Substitutions in a nanobody against Rhodococcus rhodanese

The target is rhodanese from Rhodococcus.

Target sequence: MSSELISPSEAVAGEATLVDVRSAPSRIEFGTLAGAIVVDKGDVAIEFGADNRDRSERIVVFCGSVEGSGPVVEKLKELGYTNVSHVDGGFPALRDDGLPIQGV

Starting nanobody, numbered sequentially rather than by an antibody scheme: EVQLVESGGGLVKPGGSLRLSCAASGFTFSSKIMAWFRQAPGKEREFVSKIYPNGSIEYADSVKGRFTISRDNAKNSLYLQMNSLRAEDTAVYYCARQKSLLDPNDHIWGQGTLVTVSS

Structure prediction before any mutation:
């Protein structure tokens, strides 16, 4: 079952590709979630558009807020991804939940 | 269809070097945390090193300064350069793909490659 908006704990439960779409200054200042890949919002089609990439892959996007990650979720759905979510409360919620943060 | 195939193991004298390789297929290699573990006879499998998608690296204390993990995303390959080998490094070495951020036992494992350090 796909749900677009999920909690921080749901985001890291089980296997997912965790995608940080925050700006570079934000990542430098606050770090990023351990294990996340970094994708600038303008590069989503480049990173995820390859024909051989599995469109059933579970992808969880986060930005500074849901307003930043929502358009990325919609772009991924347009590219054919069927299991895409983003994090309620964005990166601050991931950090506040005590999840592992790595320096950039 | 996910496969991890290790190679490069063998017999080496103390102080010697070996380079292990792991060929990955059936998944998006560049998006995954990849790791090396090892298991000596009669012991539990233990963590050696991991490399994150962003290039961040962790090592077990026992191998810091001697082992270097790397990845080549274009070749879907994970590597472990092992220098200054000791008898204690004798083990079967496993390539692993970490599935869960929080569960250290939730991996997909290769078949392993044997490294023997002996005079």
């Amino acid at each position: 079952m796909s749900s677009e908006l999920i909690s921080p704990s749901e985001a890291v439960a089980g296997e997912a590709t965790l995608v940080d779409v925050r700006s570079a200054p934000s990542r430098i200042e606050f770090g990023t979630l351990a294990g996340a890949i970094v994708v600038d919002k303008g590069d989503v089609a480049i990173e995820f558009g390859a024909d051989n990439r599995d469109r059933s892959e579970r992808i969880v996007v986060f930005c500074g807020s849901v307003e930043g990650s929502g358009p990325v979720v919609e772009k991924l759905k347009e590219l054919g991804y069927t299991n895409v979510s983003h994090v309620d409360g964005g990166f601050p919620a991931l950090r506040d939940d005590g999840l592992p943060i790595q320096g950039v | 269809e996910v496969q991890l195939v290790e190679s490069g193991g063998g017999l080496v004298k103390p102080g010697g070097s070996l380079r292990l390789s792991c060929a990955a297929s059936g998944f998006t290699f560049s998006s995954k945390i990849m790791a090396w573990f090892r298991q000596a006879p009669g012991k539990e499998r233990e963590f050696v090193s991991k490399i994150y998608p962003n290039g961040s690296i962790e090592y077990a204390d026992s191998v810091k300064g001697r082992f270097t993990i790397s990845r080549d995303n274009a070749k879907n390959s994970l590597y472990l350069q092992m220098n200054s080998l000791r008898a204690e490094d004798t083990a079967v070495y496993y390539c692993a793909r970490q599935k869960s951020l929080l569960d250290p036992n939730d991996h997909i494992w290769g078949q392993g490659t044997l490294v023997t350090v002996s005079s």

All structures here are computer-generated, and every effect on binding is predicted from them rather than measured.

How would Leu101Tyr, in the binder's CDR3, change its engagement with the target?

Result: It is predicted to weaken engagement. Neither this design nor the starting nanobody can be placed reliably on the target, so no contacts explain the difference. The starting sequence remains the baseline, the best design so far.

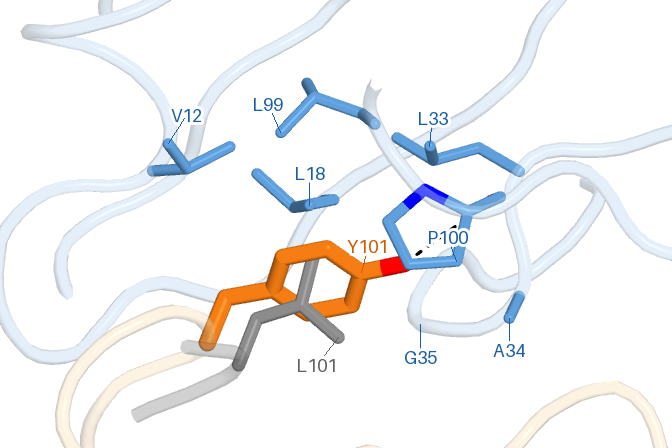
Leu101Tyr near target Val12, Leu33 and Pro100, with the old side chain gray, the new one orange and target residues blue. In every panel, a dashed line is a polar contact in that particular model; some don't hold up in repeat predictions, and the text doesn't count them.

Assume Tyr52Ser is introduced in the binder's CDR2. Is binding predicted to drop?

Result: Yes, it is predicted to drop. Serine keeps a hydroxyl but gives up the broad aromatic ring. The binding geometry is uncertain with either residue, which leaves the cause open. Tyr52 stays.

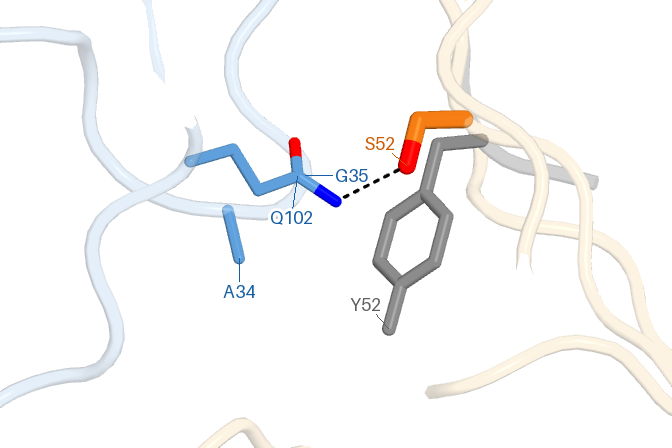
Tyr52Ser beside target Ala34, Gly35 and Gln102.

What is Ser31Gln, in the binder's CDR1, likely to do to binding?

Result: It is predicted to enhance binding greatly. The nanobody now takes up a well-defined position, with Gln31 lying against target Ile37 and hydrogen bonding to target Glu47 and Arg53. Glutamine reaches farther than serine, and its amide both donates and accepts hydrogen bonds, which probably suits this pairing of an acidic and a basic residue. This design becomes the baseline.

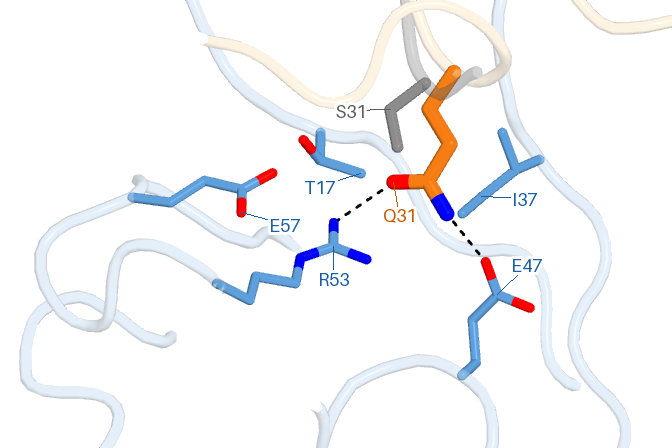
Ser31Gln among target Ile37, Glu47 and Arg53.

How would Leu101Phe in CDR3 alter the binder's engagement?

Result: Modelled engagement weakens. Leu101 sits in a nonpolar patch formed by target Val12, Leu33, Ala34 and Pro100. Phenylalanine keeps Val12 and Pro100 but trades Leu33 and Ala34 for Leu18 and Gly35. Elsewhere, binder Leu102 moves from target Pro100 to Leu99, binder Asn54 meets target Ala34, and binder Tyr52 loses target Gln102. The ring seems to fit only by shifting the surrounding interface, and Leu101 stays.

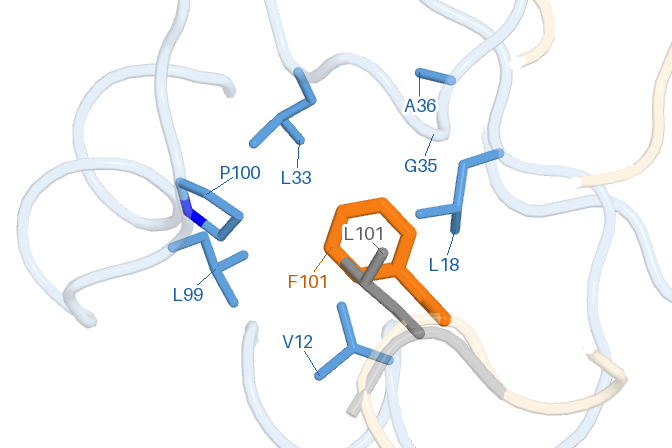
Leu101Phe with target Val12, Leu18, Leu33, Gly35 and Pro100.

Suppose Gln31Thr is made in CDR1. Is binding predicted to fall?

Result: Yes, a steep fall is predicted. Where Gln31 engages target Ile37, Glu47 and Arg53, the threonine design has no dependable placement. Threonine is polar but short, like the original serine, and probably cannot span these partners. The baseline keeps Gln31.

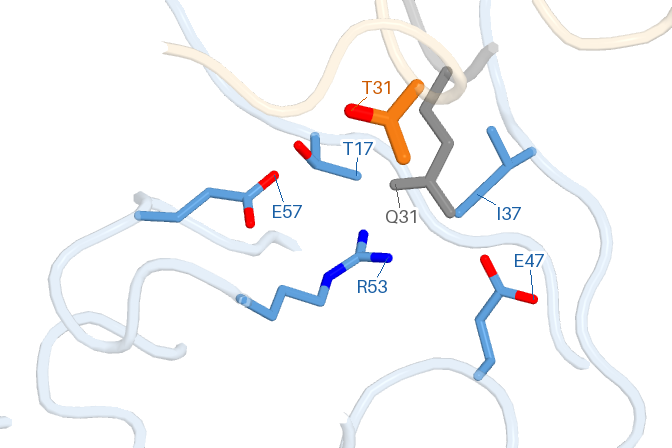
Gln31Thr near target Ile37, Glu47 and Arg53.

What is the likely effect of Lys99Leu, in CDR3, on binding?

Result: Binding is expected to diminish. Both side chains rest against target Glu15, but leucine has no positive charge to complement it, which may matter even though Lys99 forms no modelled salt bridge. The hydrogen bond to target Gln102 also passes from binder Asn54 to Ser56, and binder Leu102 loses target Pro100. Lys99 is retained.

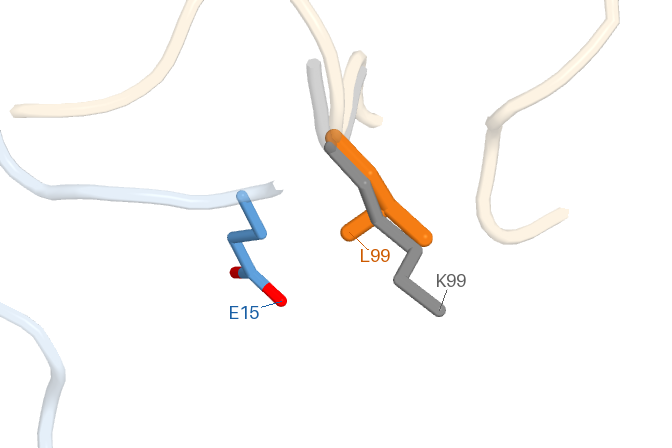
Lys99Leu beside target Glu15.

How would Leu101Trp in CDR3 affect engagement with the target?

Result: Predicted engagement weakens sharply. Leucine's fit against target Val12, Leu33, Ala34 and Pro100 gives way to an uncertain binding position. Tryptophan is hydrophobic, but its fused rings are probably the wrong size and shape for this patch. The baseline stands.

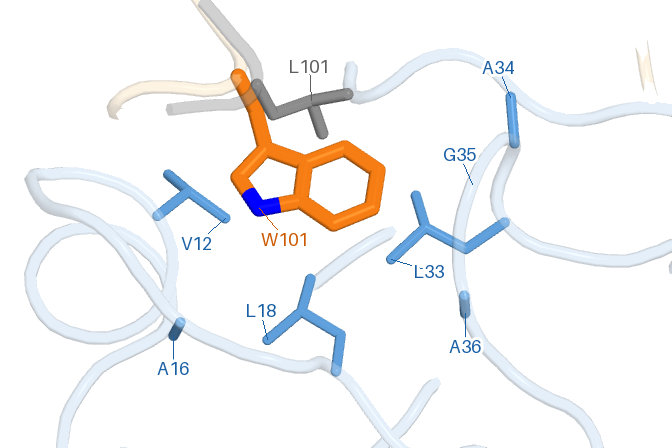
Leu101Trp among target Val12, Leu18, Leu33 and Ala34.

Assume Lys32Tyr in CDR1 and Ser56His in CDR2 are introduced together. Is binding predicted to drop?

Result: Yes, the predicted drop is large. In the baseline, Lys32 forms a salt bridge with target Glu15 and a hydrogen bond with target Thr17, while Ser56 only grazes target Gln102. The new design cannot be positioned with confidence. Losing the charge pair is a plausible cause, but neither substitution is tested alone, and neither is kept.

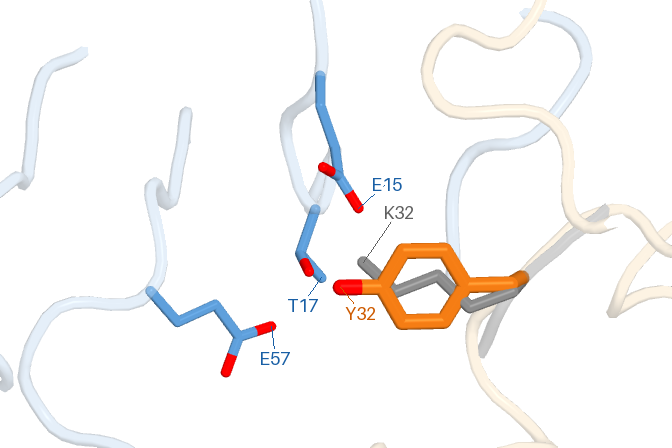
Lys32Tyr laid onto the earlier design's pose, near target Glu15, Thr17 and Glu57.

What are Ser56Thr in CDR2 and Leu101Phe in CDR3 together likely to do to binding?

Result: They are predicted to diminish it greatly. Thr56 touches target Ala34 and hydrogen bonds to target Gln102, which serine hardly reaches. Phe101, however, exchanges target Leu33, Ala34 and Pro100 for Leu18, Gly35 and Leu99. Binder Tyr52 loses target Gly35 and Gln102, and binder Leu102 loses target Pro100. Leu101Phe alone costs less, so threonine appears to add to the penalty in this combination despite its new contacts. Both are set aside.

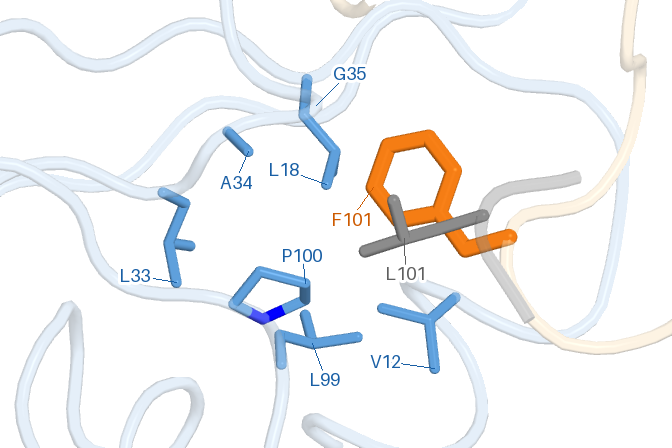
Leu101Phe with target Val12, Leu18, Gly35 and Leu99.

How would Arg97Ser, in CDR3, change the binder's engagement?

Result: Computed engagement becomes much weaker. Arg97 makes a salt bridge with target Glu15, and with serine in its place the nanobody has no clear position on the target. A short, neutral side chain cannot replace that charge pair, which suggests that Glu15 is an important anchor. Arg97 stays.

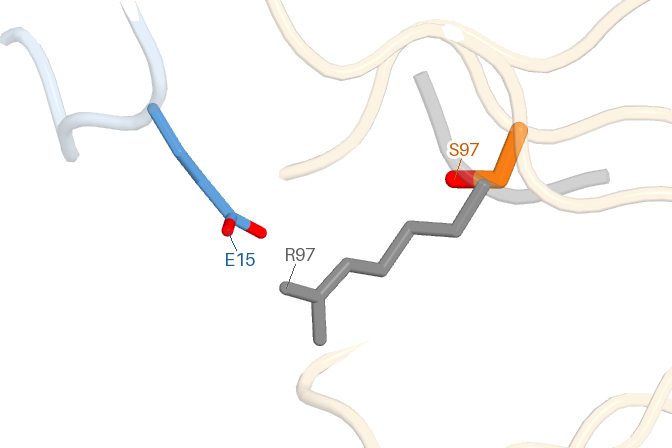
Arg97Ser beside target Glu15.

Suppose Thr28Val in CDR1 is combined with Asn54Ser in CDR2. Is binding predicted to drop?

Result: No, it is predicted to rise. Valine replaces threonine's hydroxyl with a methyl group and still only brushes target Arg53. Serine is shorter than asparagine but likewise hydrogen bonds to target Gln102. These similar contacts do not explain the gain, and neither substitution can be credited separately. Both join Gln31 in the baseline.

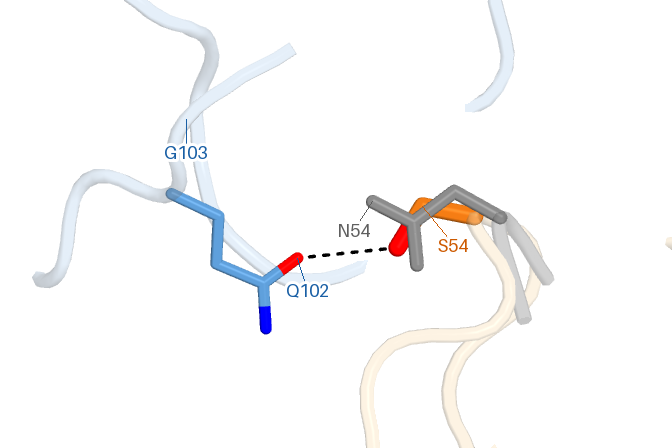
Asn54Ser near target Gln102 and Gly103.

What are Val28Thr and Gln31Ser, both in CDR1, likely to do to binding?

Result: They are expected to diminish it markedly. Thr28 makes fuller contact with target Arg53 than valine does. Ser31 still hydrogen bonds to that arginine but lacks glutamine's contacts with target Ile37 and Glu47, and binder Tyr52 loses target Gly35. The earlier single substitutions at position 31 suggest that its shortening matters, though this design cannot separate the two changes. Val28 and Gln31 remain.

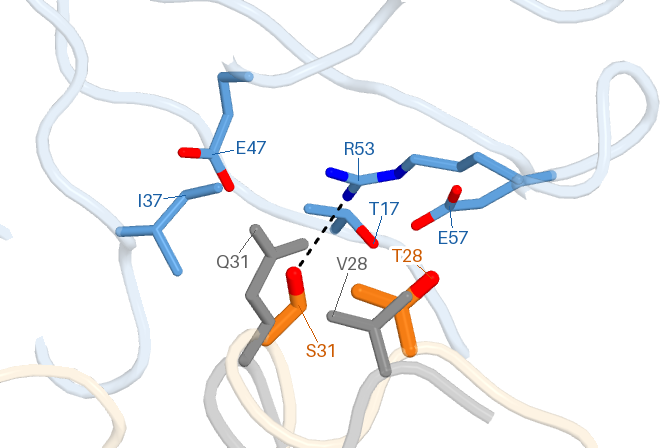
Gln31Ser and Val28Thr with target Ile37, Glu47 and Arg53.

How would Lys99Ser in CDR3 alter engagement with the target?

Result: It is predicted to weaken engagement severely. Lys99 lies against target Glu15, whereas the serine design yields no trustworthy arrangement. Leucine here removes the charge but keeps the packing. Serine removes both the charge and most of the side chain, which may explain its larger penalty. The baseline is unchanged.

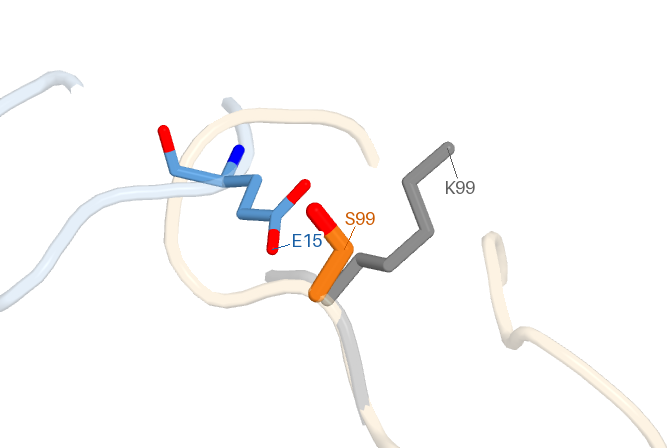
Lys99Ser laid onto the earlier design's pose, beside target Glu15.

Assume Leu101Met is introduced in CDR3. Is binding predicted to decline?

Result: Yes, a large decline is predicted. Methionine retains target Val12, Leu33 and Pro100 but misses Ala34. Binder Tyr52 also loses target Gln102, and binder Leu102 loses target Pro100. Methionine is nonpolar and close to leucine in size, so the patch seems to favor leucine's branched shape over a flexible, unbranched chain. Leu101 is kept.

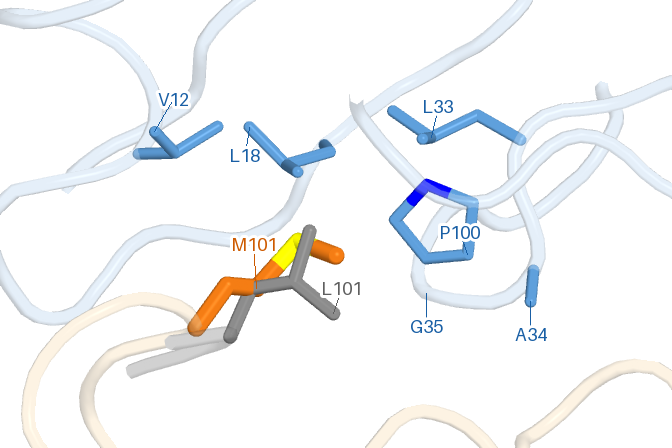
Leu101Met among target Val12, Leu33, Ala34 and Pro100.

What is Leu101Asp, at the same CDR3 position, likely to do to binding?

Result: Predicted binding diminishes greatly, and the nanobody's placement becomes unreliable. Aspartate would bring a negative charge to where leucine meets target Val12, Leu33, Ala34 and Pro100. Stripping water from a carboxylate is costly, and these nonpolar side chains presumably offer little in return. The baseline holds.

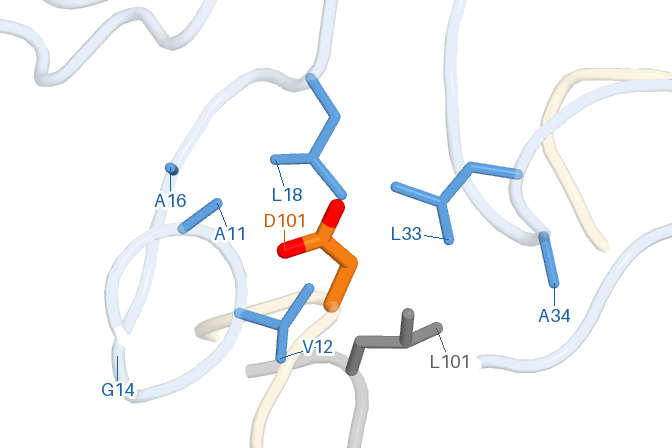
Leu101Asp laid onto the earlier design's pose, near target Val12, Leu33 and Ala34.

How would Ser54Ile, in CDR2, change the binder's engagement?

Result: It is predicted to strengthen engagement. Serine hydrogen bonds to target Gln102, while isoleucine presses against the same residue with a larger, nonpolar surface. A hydrogen bond may be worth little where water can compete for it, so packing can plausibly do more even beside a polar residue. Ile54 joins Val28 and Gln31 in the baseline.

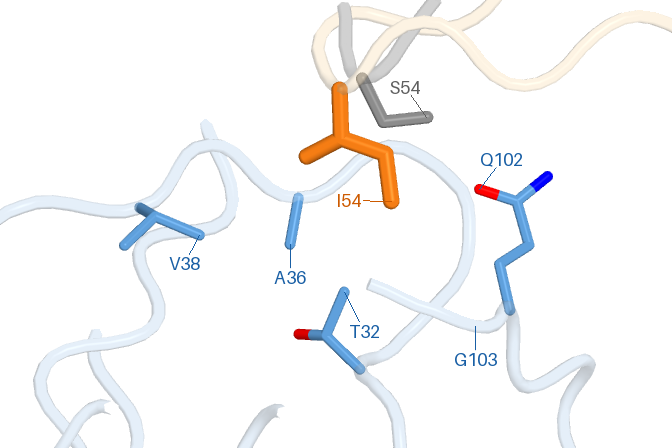
Ser54Ile with target Thr32, Val38 and Gln102.

Suppose Lys99His is made in CDR3. Is binding predicted to drop?

Result: Yes, it is predicted to drop a long way. Like lysine, histidine rests on target Glu15, and it adds hydrogen bonding to that residue, including between the backbones. The contacts alone therefore do not account for the loss. Histidine is mostly uncharged at neutral pH and less flexible, so lysine's charge and reach may be worth more. Lys99 stays.

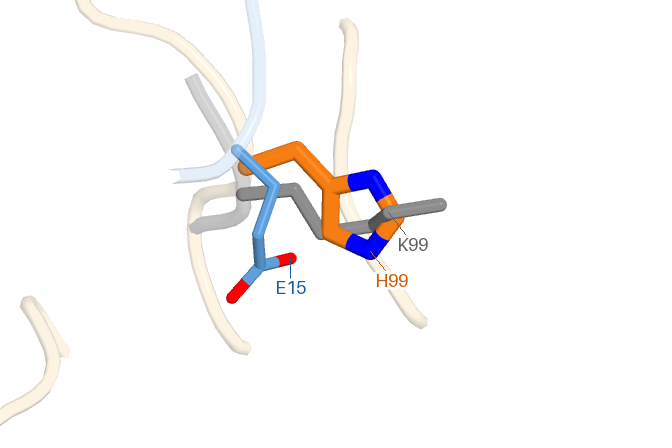
Lys99His beside target Glu15.

What are Tyr52Lys in CDR2 and Lys99His in CDR3 together likely to do to binding?

Result: They are expected to diminish it sharply. In the baseline, Tyr52 lies against target Ala34 and Gln102, and Lys99 against target Glu15. With both replaced, no reliable binding position emerges. Lys99His alone is already very costly, so the effect of exchanging the aromatic ring for a charged chain is unresolved. Neither is carried forward.

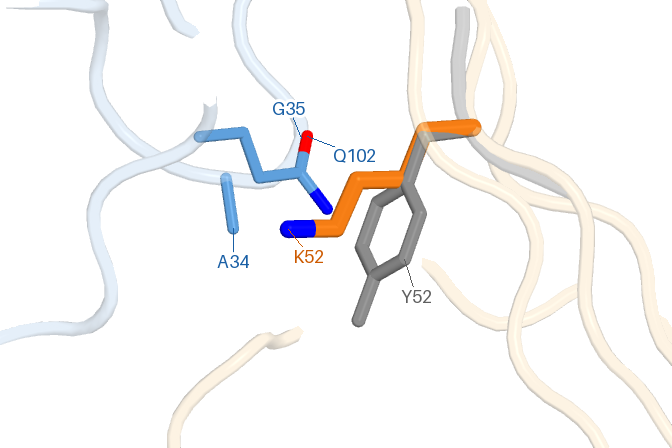
Tyr52Lys laid onto the earlier design's pose, near target Ala34, Gly35 and Gln102.

The best design overall differs from the start by Thr28Val, Ser31Gln and Asn54Ile. It is predicted to bind far better than the starting nanobody, and its interface is modelled with confidence.

Final sequence: EVQLVESGGGLVKPGGSLRLSCAASGFVFSQKIMAWFRQAPGKEREFVSKIYPIGSIEYADSVKGRFTISRDNAKNSLYLQMNSLRAEDTAVYYCARQKSLLDPNDHIWGQGTLVTVSS

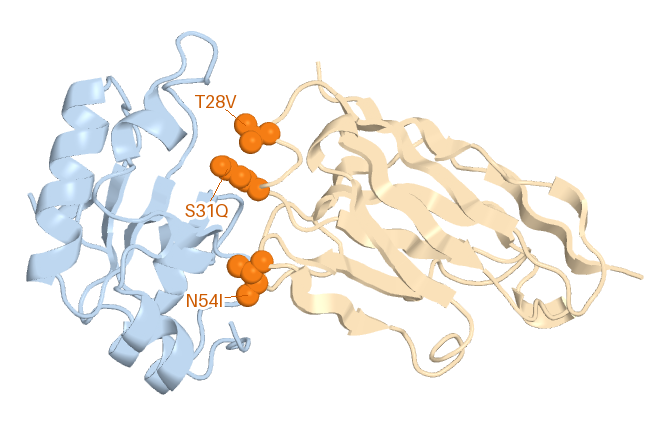
The whole final complex, with the target pale blue, the binder pale orange and the side chains that differ from the start as orange spheres.

Against this target, the predictions favor glutamine at binder position 31, long enough to lie on target Ile37 while hydrogen bonding to Glu47 and Arg53. At binder position 101 they favor leucine, a branched, nonpolar match for target Val12, Leu33, Ala34 and Pro100. Around target Glu15 they favor long, positive side chains, with binder Lys32 and Arg97 forming salt bridges and Lys99 packing alongside, although Lys32 is never varied alone.

In CDR2, the predicted preference is for tyrosine at 52 and isoleucine at 54, both resting against target Gln102. Binder Ile33, Pro53, Ser100 and Leu102 add packing but are untested, and the separate contribution of Val28 is unknown.

The predictions argue against short polar residues at binder position 31, against aromatic, unbranched or acidic replacements at 101, and against removing positive charge near target Glu15. Added hydrogen bonds do not by themselves improve predicted binding, which appears to depend more on matching reach, shape and charge to each site.